Researcher: A proline in a surface loop marks the site on our target, a CHAP domain-containing protein from Macrococcus. The binder is an 83-residue minibinder.

Target sequence: MKYAYSLVGNGYDFDGYFGWQCVDLSNMYYFRLFKDYLRCEGAIDIPTWNNFTNRAKVYKNTPDFLAKPGDIVVWGYGFGIDKYGKHWGHTAVVLSADLNQITVVEQNWEGGGRTFTEKATKRSHPYHQNMWFIRPIYK

Starting binder: QIGELVRKLTPEQLLEAAEAAAKQPPADVDPEEIEKLRKEYLEELGKVSKSSKGKEVLELVRNFSDSQVYAFMRQIVHKLKEQ

This is the structural model for those sequences.
Amino acid sequence: MKYAYSLVGNGYDFDGYFGWQCVDLSNMYYFRLFKDYLRCEGAIDIPTWNNFTNRAKVYKNTPDFLAKPGDIVVWGYGFGIDKYGKHWGHTAVVLSADLNQITVVEQNWEGGGRTFTEKATKRSHPYHQNMWFIRPIYK
Amino acid sequence: QIGELVRKLTPEQLLEAAEAAAKQPPADVDPEEIEKLRKEYLEELGKVSKSSKGKEVLELVRNFSDSQVYAFMRQIVHKLKEQ
Repeated sequence: MKYAYSLVGNGYDFDGYFGWQCVDLSNMYYFRLFKDYLRCEGAIDIPTWNNFTNRAKVYKNTPDFLAKPGDIVVWGYGFGIDKYGKHWGHTAVVLSADLNQITVVEQNWEGGGRTFTEKATKRSHPYHQNMWFIRPIYK
Repeated sequence: QIGELVRKLTPEQLLEAAEAAAKQPPADVDPEEIEKLRKEYLEELGKVSKSSKGKEVLELVRNFSDSQVYAFMRQIVHKLKEQ
């Protein structure tokens, strides 16, 4: 059983601040794999602020892309918009996928950011154009 | 480009792709990129729509939302990979 499936149903506060942020869940997963943290201010920063050399490959979502279990997915511009209009993005861990949708474990998709408004939840999403997938290189 | 991909599939395969695309929930897409795709495949489908299945495909995809156009292109690309 993959570690990612074990996250469903719990709230995670990886950095001890701001409650159950979506980045906190992806950081718990990333830390288990690499003993290191994703560099970001918001989820939208993850694909570009990190050096994934020898750890993972970064894929932009294209029509020919197909996600795989274990991918860290990132939603970019248009997602996670705060009251000031800033687009923070969103992130989750892929549990399964087909060509039509991805199923992820995520938290704070429906929540308000700095609160404990949503526990880690299994949810399905379509492939939005403005997405990236970070695929760990497994040894 | 995209029109070339449409030509590589049978009318039955195109109908399957269109029906699957029609069922998909809304996705966030770039309207300008989608409009280019829509023009390209409608032009190509218009050229080759001689069968009843080909006409059925054209009628269905003509009314697609931008999100459904994107889903349709994903279906086409993946069906071509299966060949």

How do the two meet?

Modeller: The structures, and every verdict on whether binding rises, falls or holds, are computed rather than measured. The binder's fifth helix lies against that proline, target P63, and its neighbours, and also reaches target L99 and N100. A binder loop, residues 24 to 30, runs along target P126 to Q129. Each step modifies the best design so far, the incumbent, and is compared with it.

Researcher: What does Q24Y/V57I do?

Modeller: It is predicted to bind worse. Binder Q24 rests against target N100, while V57, in the fourth helix, has no lasting contact with the target. The variant cannot be placed reliably, so neither change can be singled out.

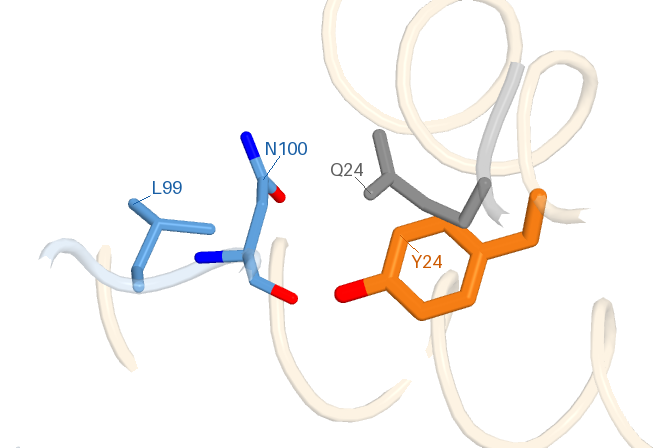
Q24Y near target L99 and N100, with the old side chain gray, the new one orange and target residues blue. The close-ups each come from a single predicted structure, whose polar contacts are dashed; the discussion ignores those that don't recur across predictions.

Researcher: And A27Y, further along the loop?

Modeller: This too is predicted to bind worse. The alanine sits against target P126 and H128. A tyrosine may be too bulky there, though its placement is too uncertain to show that.

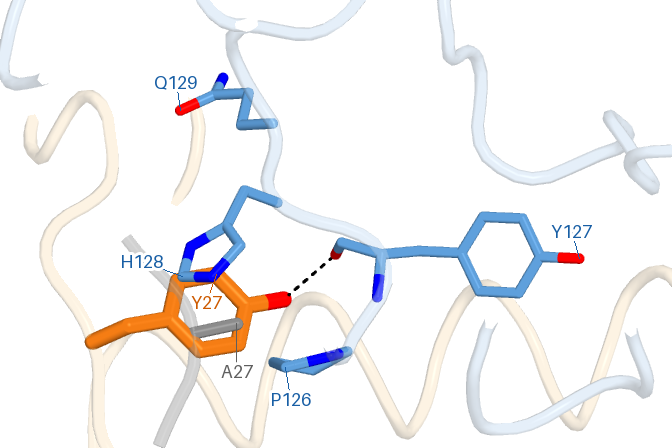
A27Y beside target P126, Y127, H128 and Q129.

Researcher: What about R74M/K81H in the fifth helix?

Modeller: The pair is predicted to bind worse. Binder R74 hydrogen-bonds to the backbone of target T62, P63, F65 and L99 and leans on P63 and Y127, while binder K81 bonds to the backbone of target D64. No dependable arrangement emerges for the variant. Methionine cannot donate arginine's hydrogen bonds, but either change could contribute.

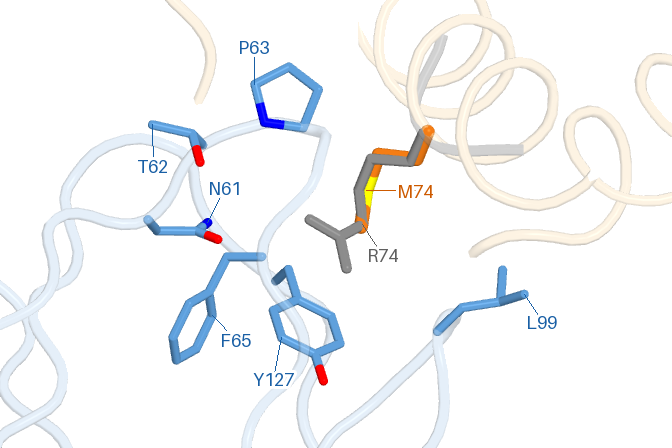
R74M among target N61, T62, P63, F65, L99 and Y127.

Researcher: How does V29L fare?

Modeller: It is predicted to bind worse. Valine touches only target Q129, whereas leucine also reaches F79 and H128, and binder Y70 gains bonds to the backbone of target N61 and T62. However, binder Q24 leaves target N100, and binder A27 leaves target P126 and H128. The larger side chain may gain its contacts by displacing the rest of the loop.

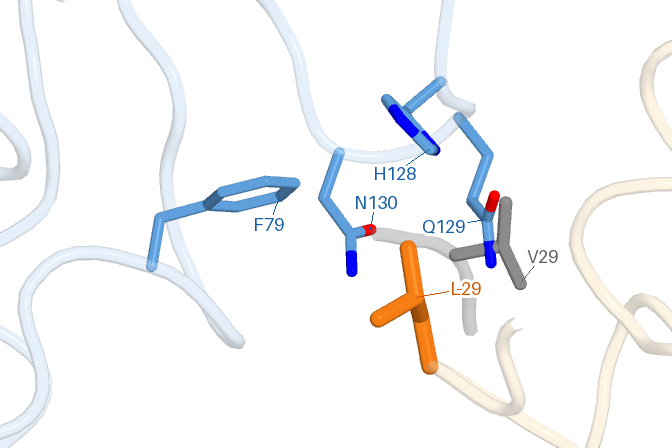
V29L with target F79, H128, Q129 and N130.

Researcher: What happens with R74L alone?

Modeller: The variant is predicted to bind far worse, and its position on the target is unresolved. Leucine has no polar tip to offer the target backbone, which suggests that hydrophobic contact cannot stand in for arginine's hydrogen bonds.

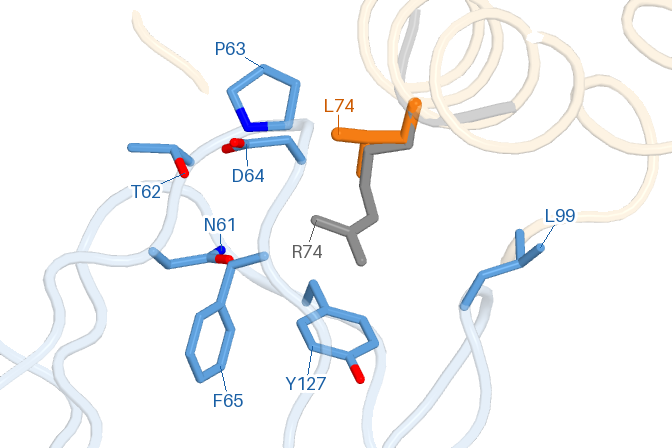
R74L facing target N61 to F65, L99 and Y127.

Researcher: And the step P25E/V77S/E82S?

Modeller: This one is predicted to bind better and becomes the incumbent. In the loop, E25 settles against target P126, which the proline only grazed. In the fifth helix, S77 keeps valine's contact with target D64 but gives up P63, which binder M73 now touches. Position 82 makes no stable contact either way. The credit cannot be divided among the three.

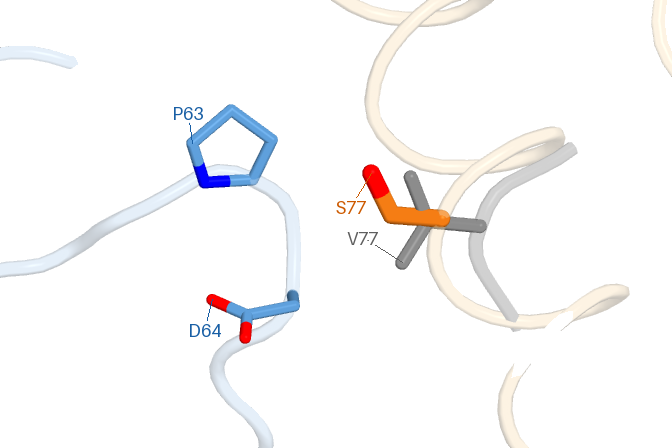
V77S next to target P63 and D64.

Researcher: What does R74K do on that background?

Modeller: Lysine is predicted to bind far worse, with no trustworthy placement. The incumbent's arginine bonds to target N61 and the backbone of T62, F65 and L99. Since lysine keeps the charge, the site probably needs arginine's flat guanidinium group, which can donate to widely spaced acceptors at once.

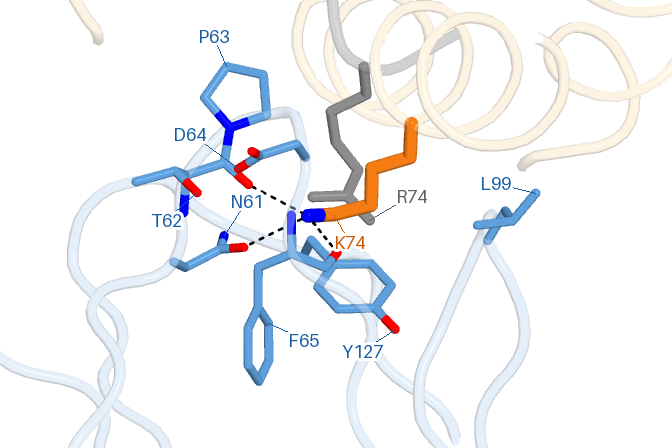
R74K amid target N61 to F65, L99 and Y127.

Researcher: What about H78S/K81Y?

Modeller: Together they are predicted to bind far worse. Binder H78 bonds to the backbone of target P63 and F65 and nestles against D64, L66 and L99, while binder K81 bonds to target D64's backbone. Serine is probably too short to do the histidine's job, but the new contacts are uncertain and the tyrosine may share the blame.

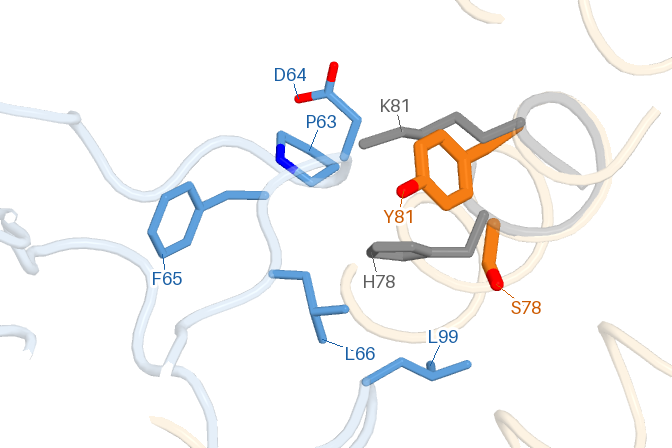
H78S/K81Y with target P63 to L66 and L99.

Researcher: And D30Y/S77F?

Modeller: That design is predicted to bind worse. Binder D30's backbone bond to target Q129 gives way to a tyrosine that bonds to target Y127's backbone and touches H128. Binder F77 adds target P63, and binder Y70 gains target Y127 and H128. Yet binder D28 loses target F79 and its backbone bonds to H128 and Q129. The added packing seems not to repay the loop's lost bonds.

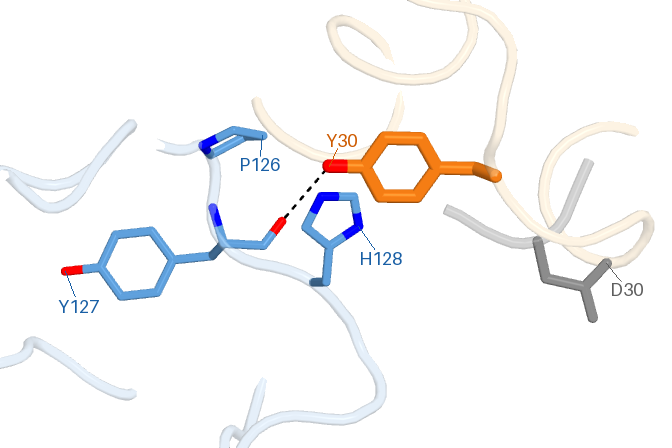
D30Y alongside target P126, Y127 and H128.

Researcher: How about A27S?

Modeller: Serine is predicted to bind worse. The incumbent's alanine brushes target P126, Y127 and H128, and serine brushes only H128, while binder Y70 gains target Y127 and H128. These shifts do not clearly explain the result.

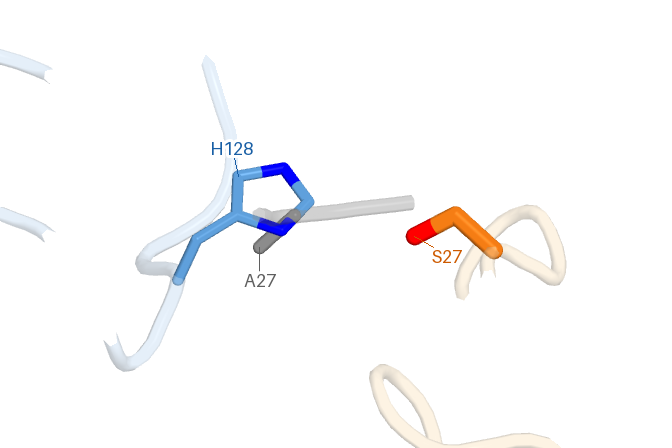
A27S near target H128.

Researcher: What comes of D30T?

Modeller: It is predicted to bind far worse, and no reliable complex emerges. Binder D30 bonds to target Q129 through its own backbone, which threonine also has. The aspartate side chain may therefore matter indirectly, by shaping the loop.

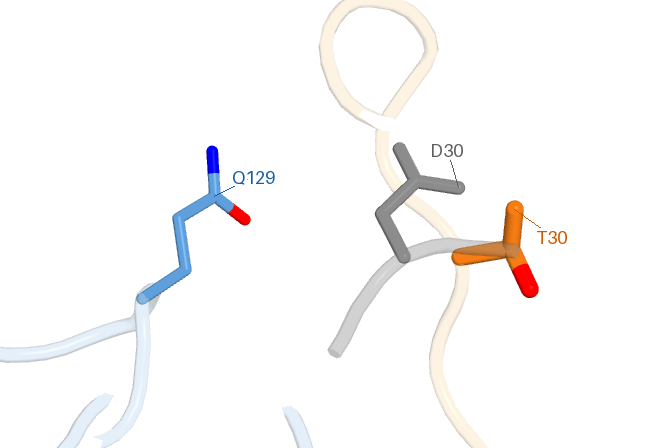
D30T beside target Q129.

Researcher: What about D28Y/Q75H?

Modeller: The pair is predicted to bind better, and both changes carry forward. Binder Y28 keeps the backbone bonds to target H128 and Q129 and now lies against H128 and N130, though the F79 contact is absent here. Binder H75 retains the bond to target N100 and adds contact with L99. The backbone of binder A20 also bonds to target N100, and binder Y70 shifts its bond to target N61's backbone. Either ring may help by adding surface while preserving hydrogen bonds.

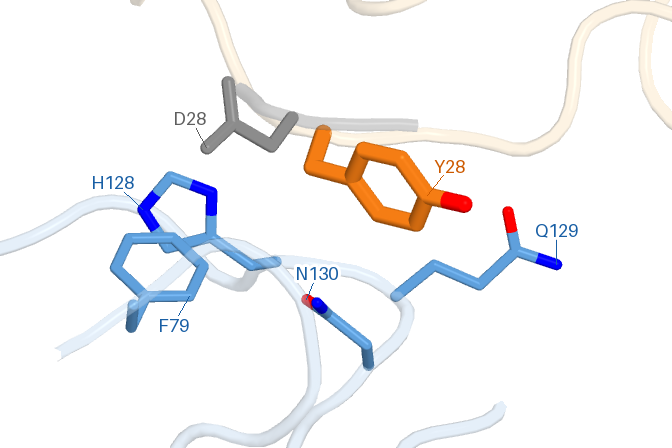
D28Y with target F79, H128, Q129 and N130.

Researcher: And M73W?

Modeller: With tryptophan the design is predicted to bind far better, making it the incumbent. Both side chains lie on target P63, but a broad aromatic face suits a proline ring, which plausibly explains the gain. Nearby, binder S77 reaches target P63, binder H78 adds packing with target F65, and binder Y70 returns to target N61's side chain. Binder Q24 and A27 lose their links to target N100 and H128, respectively.

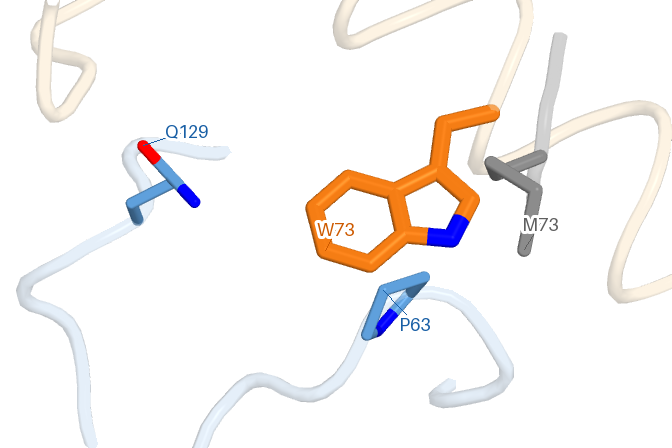
M73W by target P63 and Q129.

Researcher: How does W73Y/S77T compare?

Modeller: It is predicted to bind far worse. Binder Y73 still meets target P63, but T77 holds only target D64. Binder Y70 loses its bond to target N61, and binder H78 its packing with target F65. A smaller ring may support this patch less well, although the threonine could also be responsible.

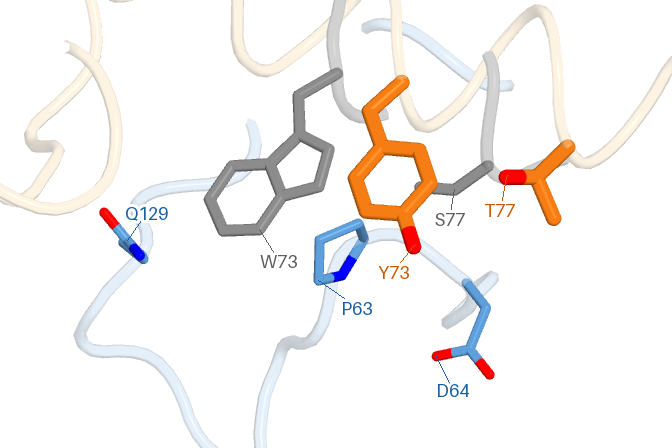
W73Y/S77T with target P63, D64 and Q129.

Researcher: And E25L/W73L?

Modeller: Again the variant is predicted to bind far worse. Position 25 skims target P126 before and after, and L73 stays on target P63. Binder Y70, S77 and H78 lose interactions with target N61, P63 and F65, respectively, despite gains elsewhere. That fits a need for tryptophan's breadth, without isolating it.

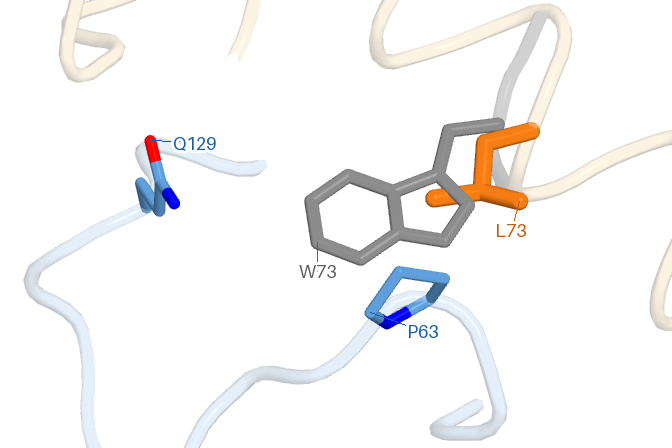
W73L near target P63 and Q129.

Researcher: What does R74F give?

Modeller: A design predicted to bind far worse, with no settled position. Arginine here bonds to target N61 and the backbone of F65 and L99. A phenyl ring cannot, so those polar groups would presumably lose their partner.

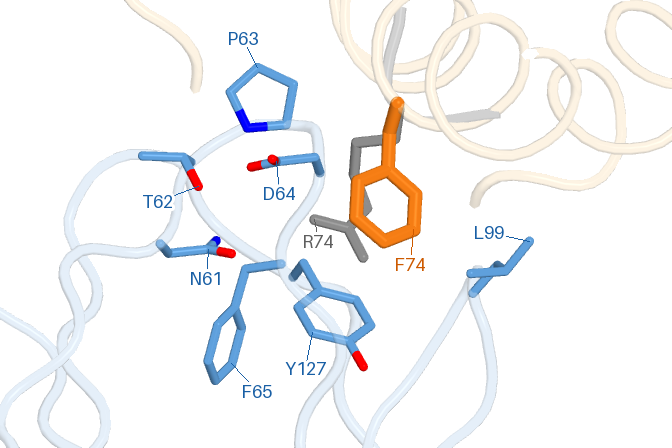
R74F among target N61 to F65, L99 and Y127.

Researcher: What about Y70W/K81M?

Modeller: This step is predicted to bind far worse. Binder W70 keeps target Q129 and adds P63, but lacks tyrosine's bond to N61. Binder M81 sits more fully against target D64 than lysine did. Meanwhile binder R74 loses its bond to target L99's backbone, and binder V29 and S77 leave target Q129 and P63. The lost hydrogen bonds may outweigh the new packing.

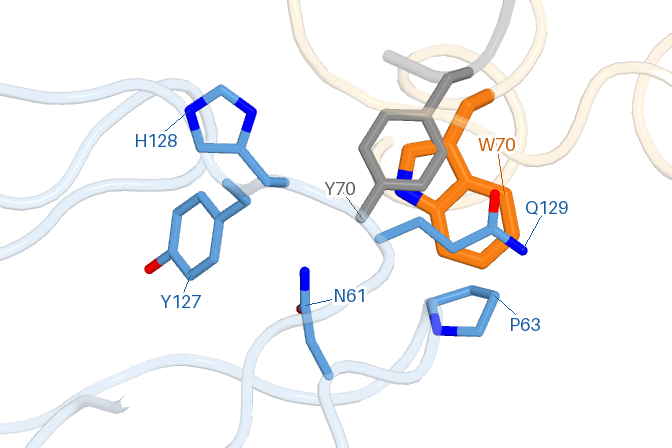
Y70W with target N61, P63 and Y127 to Q129.

Researcher: And E25Q/Y70M/S77N?

Modeller: The trio is predicted to bind far worse. Binder Q25 still only grazes target P126, M70 keeps target Q129 without bonding to N61, and N77 keeps target D64 without P63. Binder R74 also loses its bonds to target N61 and F65. The tyrosine may help position the arginine, though three simultaneous changes leave that open.

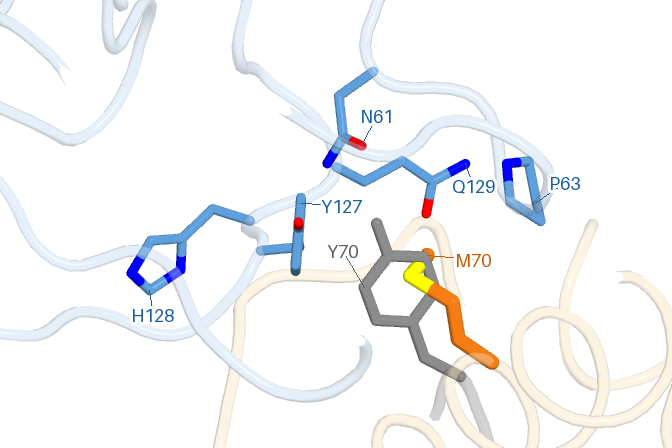
Y70M beside target N61, P63 and Y127 to Q129.

Researcher: Which design is best overall?

Modeller: The one carrying P25E/D28Y/M73W/Q75H/V77S/E82S, which is predicted to bind far better than the start and has a confidently modelled interface.

Final binder: QIGELVRKLTPEQLLEAAEAAAKQEPAYVDPEEIEKLRKEYLEELGKVSKSSKGKEVLELVRNFSDSQVYAFWRHISHKLKSQ

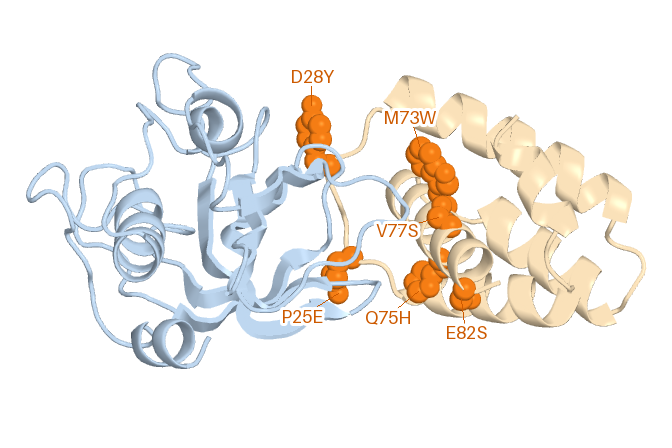
The whole final complex, with the target pale blue, the binder pale orange and side chains that differ from the start as orange spheres.

Researcher: So what does this target want from a binder?

Modeller: The predictions favor hydrogen bonds to the backbone of its loops, surrounded by aromatic packing. On the binder's fifth helix, the clearest preferences are arginine at 74, bridging target N61, F65 and L99, and tryptophan at 73, covering target P63. Rings that can hydrogen-bond, as in binder Y70, H75 and H78, and a small serine at 77 also appear favored, though that evidence comes only from combined changes.

In the binder loop, the predictions favor keeping the backbone bonds from positions 28 and 30 to target H128 and Q129, with alanine at 27, valine at 29 and aspartate at 30. Binder Y28 covers target F79, H128 and N130 in the final model, and binder E33 adds a bond to target Q129. They disfavor replacing binder R74, even with lysine, enlarging positions 27 or 29, and gaining packing at the expense of established hydrogen bonds.